A lone tryptophan sits on a strand of this site, amid loops, helical segments and a tail rich in aspartate. The target is the bacterial protein Gin, an inhibitor of sigma-G, and the binder is an antibody Fv. Every structure and binding change described here comes from computation on predicted interfaces, and none is measured.

Target sequence: MKNEDKLNVCISCNRDETIVPLVAITFAQQPTWICTQCLPTLIHEPQRLVEKFRSMDIDNTVDRQID

Starting design: VH: QVQLQESGPGLVKPSETLSLTCTVSGGSISSGNYNWGWIRQPPGKGLEWIGSISRKLYTFYNPSLKSRVTISVDTSKNQFSLKMNSMTAADTAVYYCAREGKVRSENYRGLISNFFDYWGQGTLVTVSS VL: QSALTQPPSVSGAPGQRVAISCTGSSADTGGPILVHWYQQLPRTAPKLLIYGEGNRASGVPDRFSGSQSGTSASLVITGLQPEDEADYFCQSDLSFTVARVFGTGTKVTVL

Modelled complex:
Amino acid sequence: MKNEDKLNVCISCNRDETIVPLVAITFAQQPTWICTQCLPTLIHEPQRLVEKFRSMDIDNTVDRQID
Amino acid sequence: QVQLQESGPGLVKPSETLSLTCTVSGGSISSGNYNWGWIRQPPGKGLEWIGSISRKLYTFYNPSLKSRVTISVDTSKNQFSLKMNSMTAADTAVYYCAREGKVRSENYRGLISNFFDYWGQGTLVTVSS
Amino acid sequence: QSALTQPPSVSGAPGQRVAISCTGSSADTGGPILVHWYQQLPRTAPKLLIYGEGNRASGVPDRFSGSQSGTSASLVITGLQPEDEADYFCQSDLSFTVARVFGTGTKVTVL
Repeated sequence: MKNEDKLNVCISCNRDETIVPLVAITFAQQPTWICTQCLPTLIHEPQRLVEKFRSMDIDNTVDRQID
Repeated sequence: QVQLQESGPGLVKPSETLSLTCTVSGGSISSGNYNWGWIRQPPGKGLEWIGSISRKLYTFYNPSLKSRVTISVDTSKNQFSLKMNSMTAADTAVYYCAREGKVRSENYRGLISNFFDYWGQGTLVTVSS
Repeated sequence: QSALTQPPSVSGAPGQRVAISCTGSSADTGGPILVHWYQQLPRTAPKLLIYGEGNRASGVPDRFSGSQSGTSASLVITGLQPEDEADYFCQSDLSFTVARVFGTGTKVTVL
């Protein structure tokens, strides 16, 4: 159940669900969203999405160190 | 307290390969969940990200430089390195190494961004014959 | 040509408030971004001031604050001091790539 105060964003373009429809997926054990305009990228160029996820290092033990 | 220090030649001839090393002290390069990055600044100009390497050894490069850049890690020396092929006068700049942290948005689920919290002092690399 | 545009310069008298904008191109940012800010004193490395959604880095005075909305952000310096005279850069990640991008830079002059 989503918190009403928070929005989800497309993993590819970062637009939120008030701007574009989002499709929910599971990606690297994480709930993830992709918008309908970026879904063709997931279909045809999936390596671009994997690379972006690796750049963000999203996993269950994500280090959130903020100095 | 983590500290970073760039080392390498200050002068490179055109068409040659630049090789720089960043030595990390006050902490292990392999501990924590940080990336390690290279940023450059031509004299009197702005900052340009060159690339970063993750703890898991994935590399990420500026698309405009990707074809000639390689970043690597030597954990036994607590160092990471930059190689840039085919240097030209346009590559004359101060080169910085930096630690790259991550922050999640509190308002947008799935939004994560990278920032550079510790920087080396920079090393000037001049490309001339 | 950077995806994040800043004014080339801003100025203020000691004690005044200045603001520096950082504006993303719609073609490159697309959606909300997190914007980080750096101060670069003459002949020194950049220093992190603000990261994420207005978080100050350790040791940064509270007269520095950051805010953002959509693809734009602002760094505000209140109580402007002579030592605040420096170049300031914003930085984010592009929405459609793995690229980290720095803004065009702003010189702050204390009058």

Heavy and light chain residues carry the prefixes H: and L:, and unprefixed residues belong to the target. Numbering runs sequentially along each chain.

## Mutant 1: CDR-H3

The verdict on H:lysine 102 to arginine is that it is inconsequential for predicted binding. The lysine lies against Met56 and Asp57. Arginine forms a salt bridge with Asp57 but gives up Met56, while H:Tyr34 slips off Gln65. These changes may simply cancel, and the starting sequence remains the working design.

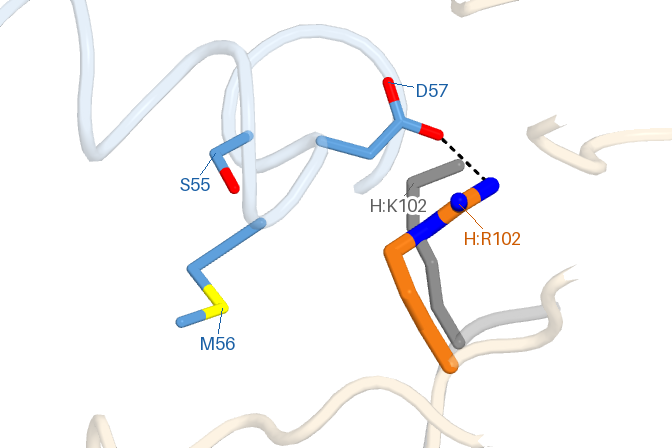
H:lysine 102 to arginine beside Ser55, Met56 and Asp57, with the old side chain gray, the new one orange and target residues blue. Each close-up shows one of several predicted models, with close polar atoms joined by dashes; the discussion ignores those that don't recur across predictions.

## Mutant 2: CDR-H2 and CDR-H3

The predicted consequence of H:tyrosine 58 to serine with H:glutamate 106 to lysine is preserved binding. Serine hardly reaches Arg54, where the tyrosine rested. H:Lys106 gains a hydrogen bond to Lys6, but through its backbone, so the reversed charge finds no partner. Neither edit is kept.

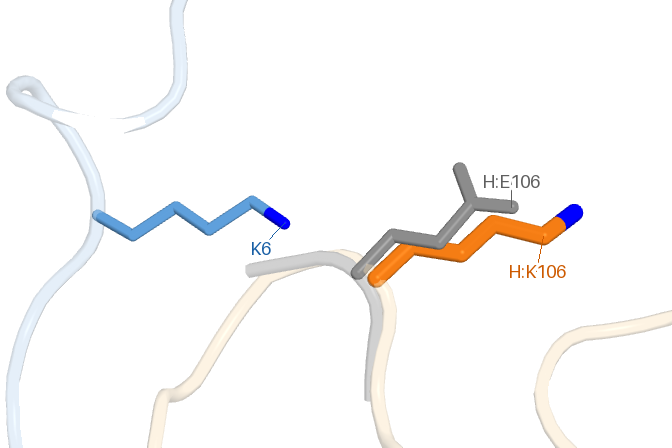
H:glutamate 106 to lysine, near Lys6.

## Mutant 3: CDR-H3 and CDR-L3

With H:arginine 104 to lysine and L:threonine 97 to leucine, modelled binding seems level with the working design. The lysine settles against Ile58, which the arginine only grazed, and the leucine loses the threonine's faint contact with Lys52. Elsewhere, packing with Gln65 and Ile66 loosens. Both edits are dropped.

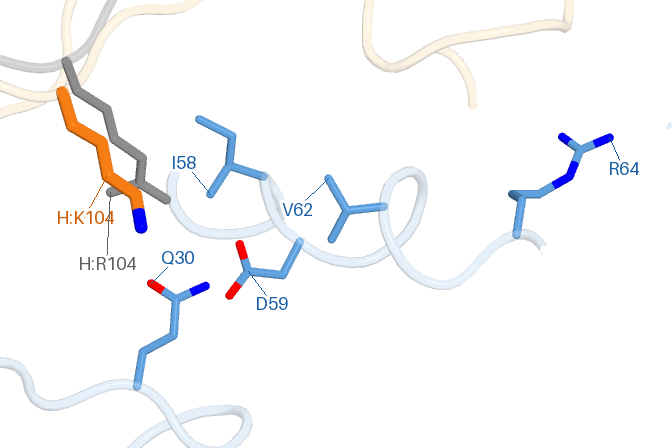
H:arginine 104 to lysine, among Ile58, Asp59, Val62 and Arg64.

## Mutant 4: CDR-H2

The binder carrying only H:tyrosine 58 to serine shows essentially no change in predicted affinity. The ring's contact with Arg54 again all but vanishes, which suggests that this exchange costs little. The working design keeps its tyrosine.

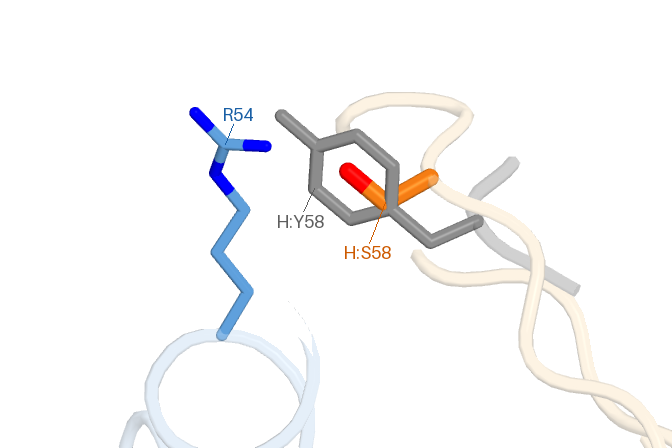
H:tyrosine 58 to serine, next to Arg54.

## Mutant 5: CDR-H1

For H:asparagine 33 to tryptophan, the computed strength of binding persists. A hydrogen bond to Asp57 is traded for contact between the indole and Arg64, and H:Arg109 picks up a hydrogen bond to Asn8. Aromatic rings suit arginine, but the trade looks even and is not adopted.

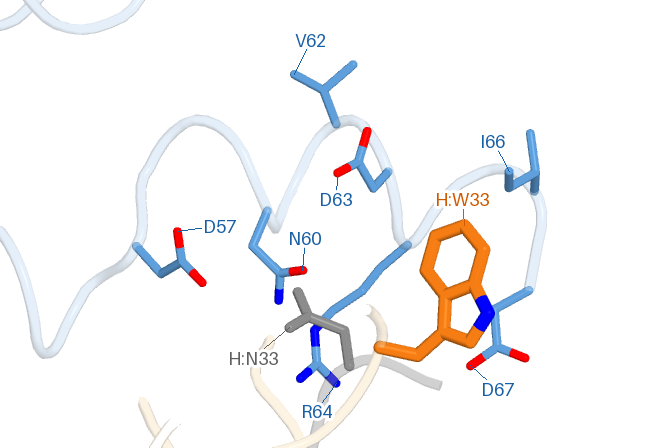
H:asparagine 33 to tryptophan, with Asp57, Asn60 and Arg64 nearby.

## Mutant 6: CDR-L3

The L:serine 95 to alanine mutant is predicted to outperform the working design. Alanine still touches Cys13 but loses the serine's hydrogen bonds to the Cys13 backbone and to Lys52. Its neighbors take over: the backbones of L:Leu94 and L:Thr97 bond to Lys52, and that of L:Phe96 pairs with Ser12. Removing the hydroxyl probably lets the whole loop seat better. This becomes the working design.

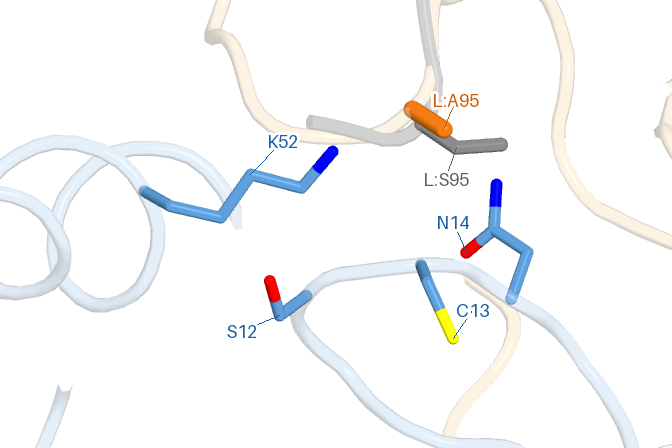
L:serine 95 to alanine, beside Ser12, Cys13, Asn14 and Lys52.

## Mutant 7: CDR-H3 and CDR-L2

Taken together, H:glycine 110 to valine and L:serine 58 to aspartate are detrimental to predicted binding. Valine reaches Trp33 and Ile58, filling more space than glycine, but the adjacent H:Arg109 loses its backbone pairing with Val9. L:58 has no lasting target contact in either form. A branched side chain may distort the heavy loop, though the edits are not separated. Both are discarded.

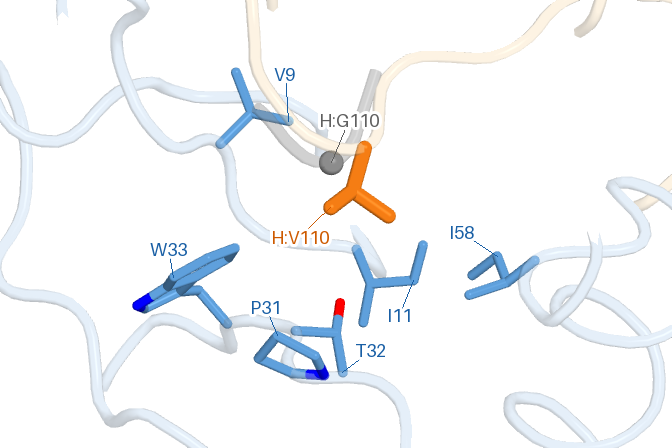
H:glycine 110 to valine, among Val9, Ile11, Trp33 and Ile58.

## Mutant 8: CDR-L1 and CDR-L2

The expected consequence of L:glycine 30 to tyrosine with L:asparagine 55 to aspartate is strengthened binding. Each turns a glancing contact with an arginine into a substantial one: the tyrosine lies against Arg15, and the aspartate forms a salt bridge with Arg64. The L:Pro32 backbone also gains a hydrogen bond to Asn14. This mutant alone cannot divide the credit, and both edits enter the working design.

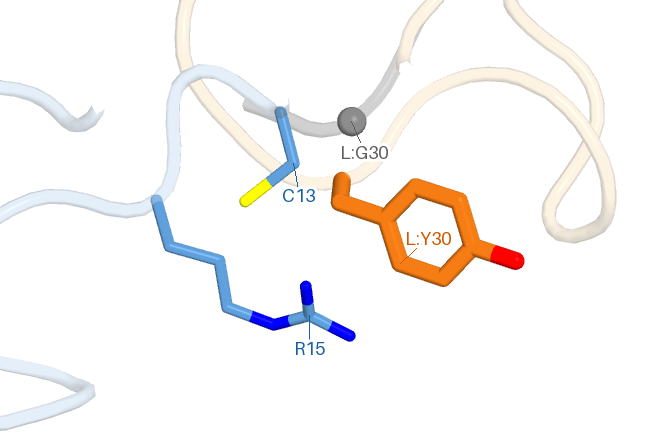
L:glycine 30 to tyrosine, near Cys13 and Arg15.

## Mutant 9: light framework

Predicted binding for L:tyrosine 51 to valine seems on a par with the working design. The shorter side chain leaves Ile66 and only brushes Arg64. The ring's contact with the target's tail thus appears dispensable, but the tyrosine stays.

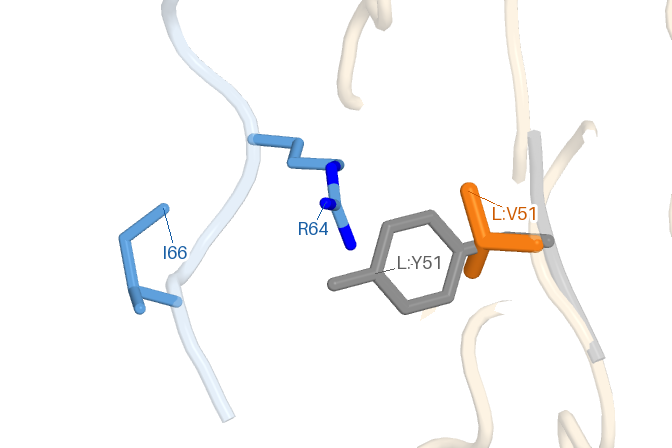
L:tyrosine 51 to valine, beside Arg64 and Ile66.

## Mutant 10: CDR-H2, CDR-H3 and CDR-L3

The binder carrying H:threonine 59 to isoleucine, H:phenylalanine 60 to tyrosine, H:asparagine 107 to serine and L:leucine 94 to proline shows a gain in computed affinity. Local contacts hardly explain it. H:Tyr60 covers Arg54 and Ser55 as phenylalanine did, L:Pro94 keeps the backbone bond to Lys52, and the other edited residues remain peripheral.

The gains lie elsewhere, as H:Arg55 forms a salt bridge with Asp57 and H:Tyr34 meets Ile66. The loops may have shifted slightly, but no single edit can be credited. All four are carried forward.

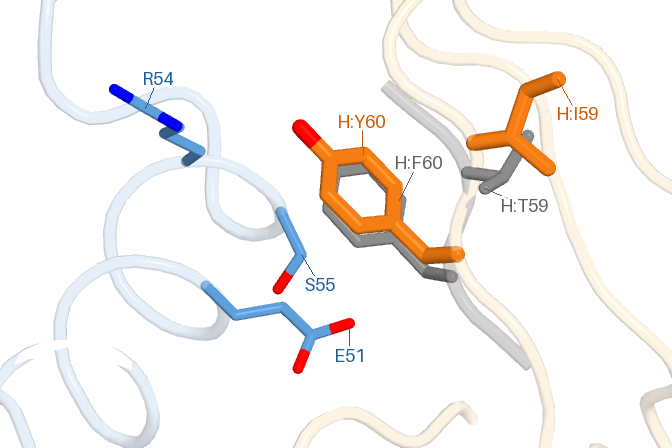
H:phenylalanine 60 to tyrosine and H:threonine 59 to isoleucine, facing Glu51, Arg54 and Ser55.

## Mutant 11: CDR-L1

With L:tyrosine 30 to glycine, the modelled strength of binding shrinks. Glycine leaves Arg15 largely uncovered, and the heavy chain loses some packing with Ile66 and Arg54. This reversal isolates the tyrosine as a contributor, probably because a flat ring complements the arginine's guanidinium group and aliphatic stem. The tyrosine is retained.

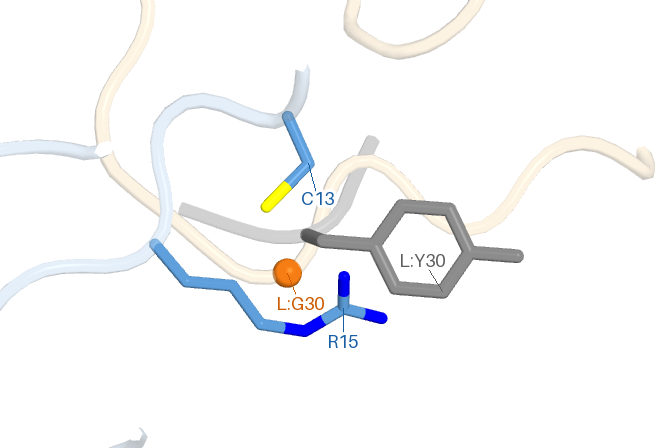
L:tyrosine 30 to glycine, near Cys13 and Arg15.

## Mutant 12: CDR-L2

Predicted binding of the L:aspartate 55 to tryptophan mutant parallels the working design. The salt bridge with Arg64 gives way to an indole resting on the same residue. Arg64 seems to accept either an opposite charge or an aromatic face, and the aspartate stays.

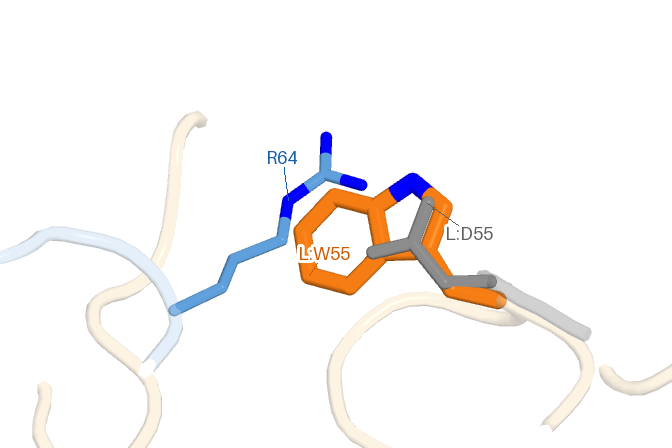
L:aspartate 55 to tryptophan, against Arg64.

## Mutant 13: CDR-H1, CDR-H3, CDR-L1 and CDR-L3

Combining H:asparagine 33 to serine, H:lysine 102 to arginine, L:tyrosine 30 to glycine and L:alanine 95 to serine is strongly detrimental to computed binding. New polar contacts do appear: H:Ser33 bonds to Gln65, H:Arg102 makes a salt bridge with Asp57, and both light chain positions bond to the Cys13 backbone. But Arg15 loses its ring, and H:Lys66 its salt bridge with Glu51.

The light chain edits each undo a change favored on its own, so they probably account for much of the loss. Nothing is kept.

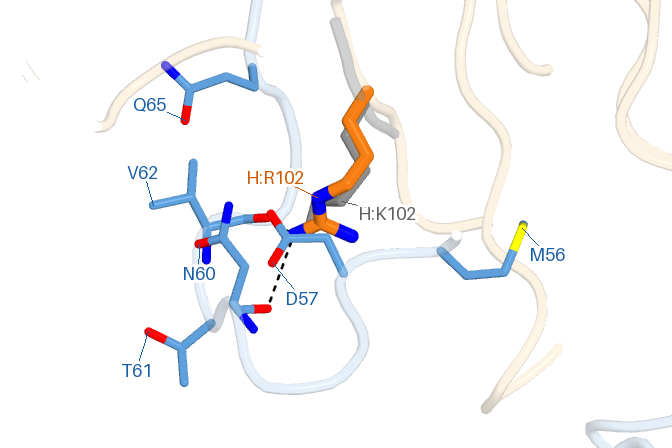
H:lysine 102 to arginine, among Asp57, Asn60, Val62 and Gln65.

## Mutant 14: CDR-H3, CDR-L1 and CDR-L3

The predicted consequence of H:tyrosine 108 to arginine, H:leucine 111 to valine, L:isoleucine 33 to threonine and L:arginine 100 to tryptophan is greatly weakened binding. H:Arg108 holds Val9 but lets go of Leu7, putting a charge where a ring met hydrophobic side chains. L:Trp100 touches Ser55 without the arginine's hydrogen bond to its backbone. H:Val111 moves against Val9, and L:33 stays marginal at Asn14.

Bonds to Asn60 and Asp67 also go. The losses at H:108 and L:100 are plausible causes, but neither is isolated, and the set is rejected.

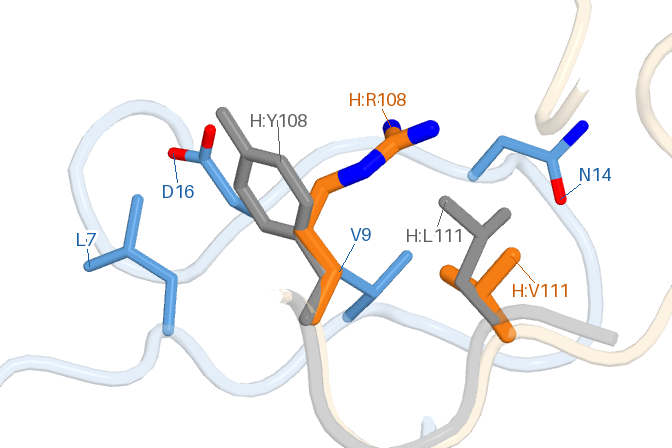
H:tyrosine 108 to arginine and H:leucine 111 to valine, near Leu7, Val9, Asn14 and Asp16.

## Mutant 15: along CDR-H3

With H:lysine 102 to arginine, H:valine 103 to isoleucine, H:serine 107 to arginine and H:arginine 109 to proline, modelled binding seems far lower than for the working design. H:Arg102 keeps much of the lysine's hold on the tail, H:Ile103 remains peripheral, and H:Arg107 gains backbone pairing with Leu7.

The largest change is at H:109. The arginine bonds to Asn3 and Lys6, lies along Lys6, Asn8 and Trp33, and pairs its backbone with Leu7 and Val9. Proline, which has no amide hydrogen to donate, keeps only a contact with Lys6. It is the likeliest cause, though not tested alone. The working design stands.

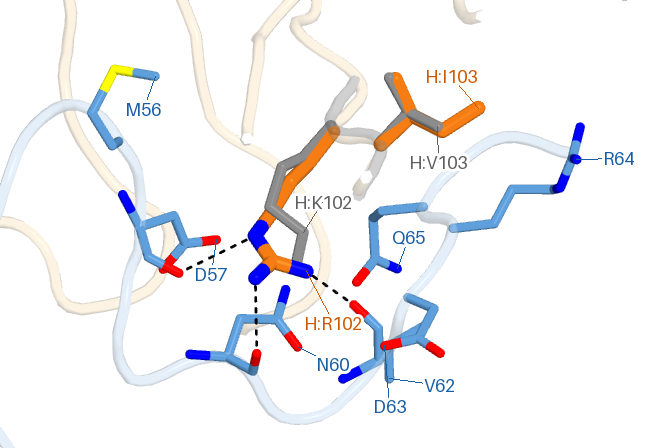
H:lysine 102 to arginine and H:valine 103 to isoleucine, beside Asp57, Asn60, Asp63, Arg64 and Gln65.

## Mutant 16: CDR-L3

The binder carrying L:phenylalanine 96 to serine shows a large loss of predicted affinity. The phenylalanine nestles against Cys13 and Cys38 while its backbone pairs with Ser12. Serine gives all of this up for a backbone bond to Lys52, and heavy chain contacts around Asn60 rearrange. The cysteine patch apparently needs a sizeable nonpolar partner, so the phenylalanine stays.

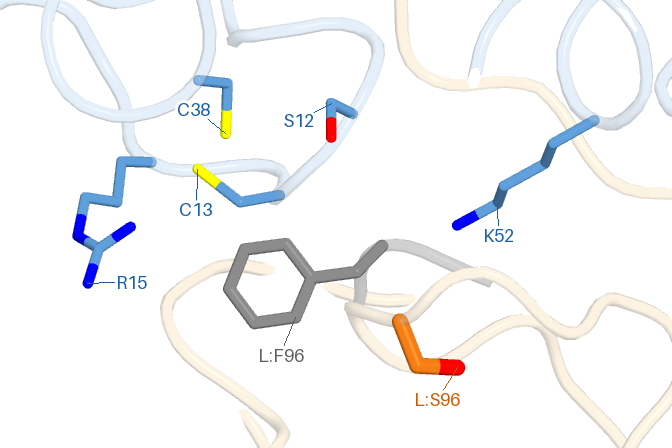
L:phenylalanine 96 to serine, among Ser12, Cys13, Cys38 and Lys52.

## The resulting design

The best design is mutant 10, which also carries the edits of mutants 6 and 8. It is predicted to bind far better than the start, with a confidently modelled interface.

Final design: VH: QVQLQESGPGLVKPSETLSLTCTVSGGSISSGNYNWGWIRQPPGKGLEWIGSISRKLYIYYNPSLKSRVTISVDTSKNQFSLKMNSMTAADTAVYYCAREGKVRSESYRGLISNFFDYWGQGTLVTVSS VL: QSALTQPPSVSGAPGQRVAISCTGSSADTYGPILVHWYQQLPRTAPKLLIYGEGDRASGVPDRFSGSQSGTSASLVITGLQPEDEADYFCQSDPAFTVARVFGTGTKVTVL

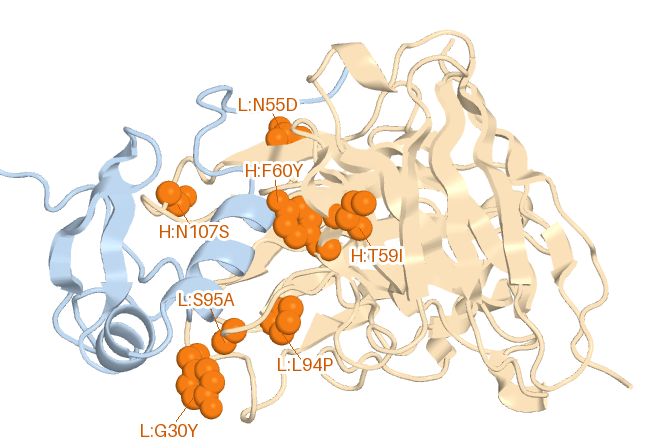
The whole final complex, with the target pale blue, the binder pale orange and side chains that differ from the start as orange spheres.

## What this target wants

The clearest preferences in the predictions lie on the light chain. They favor phenylalanine at L:96 against Cys13 and Cys38, alanine over serine at L:95, and a tyrosine ring at L:30 over Arg15. Arg64 accepts either an acid or an aromatic at L:55.

On the heavy chain, the evidence comes from combined edits and is less certain. It favors tyrosine at H:108 over Leu7 and Val9, arginine at H:109 reaching Trp33 with its backbone free to pair, and glycine at H:110. Basic residues at H:55, H:56 and H:66 complement Asp57, Asp59 and Glu51 in the model, while H:33, H:58 and L:51 tolerate the substitutions tried.

The predictions argue against stripping the rings from L:30 or L:96 and, more tentatively, against charge at H:108, proline at H:109 or bulk at H:110. An added salt bridge or hydrogen bond is not enough by itself to raise predicted binding, particularly when it displaces packing or backbone pairing.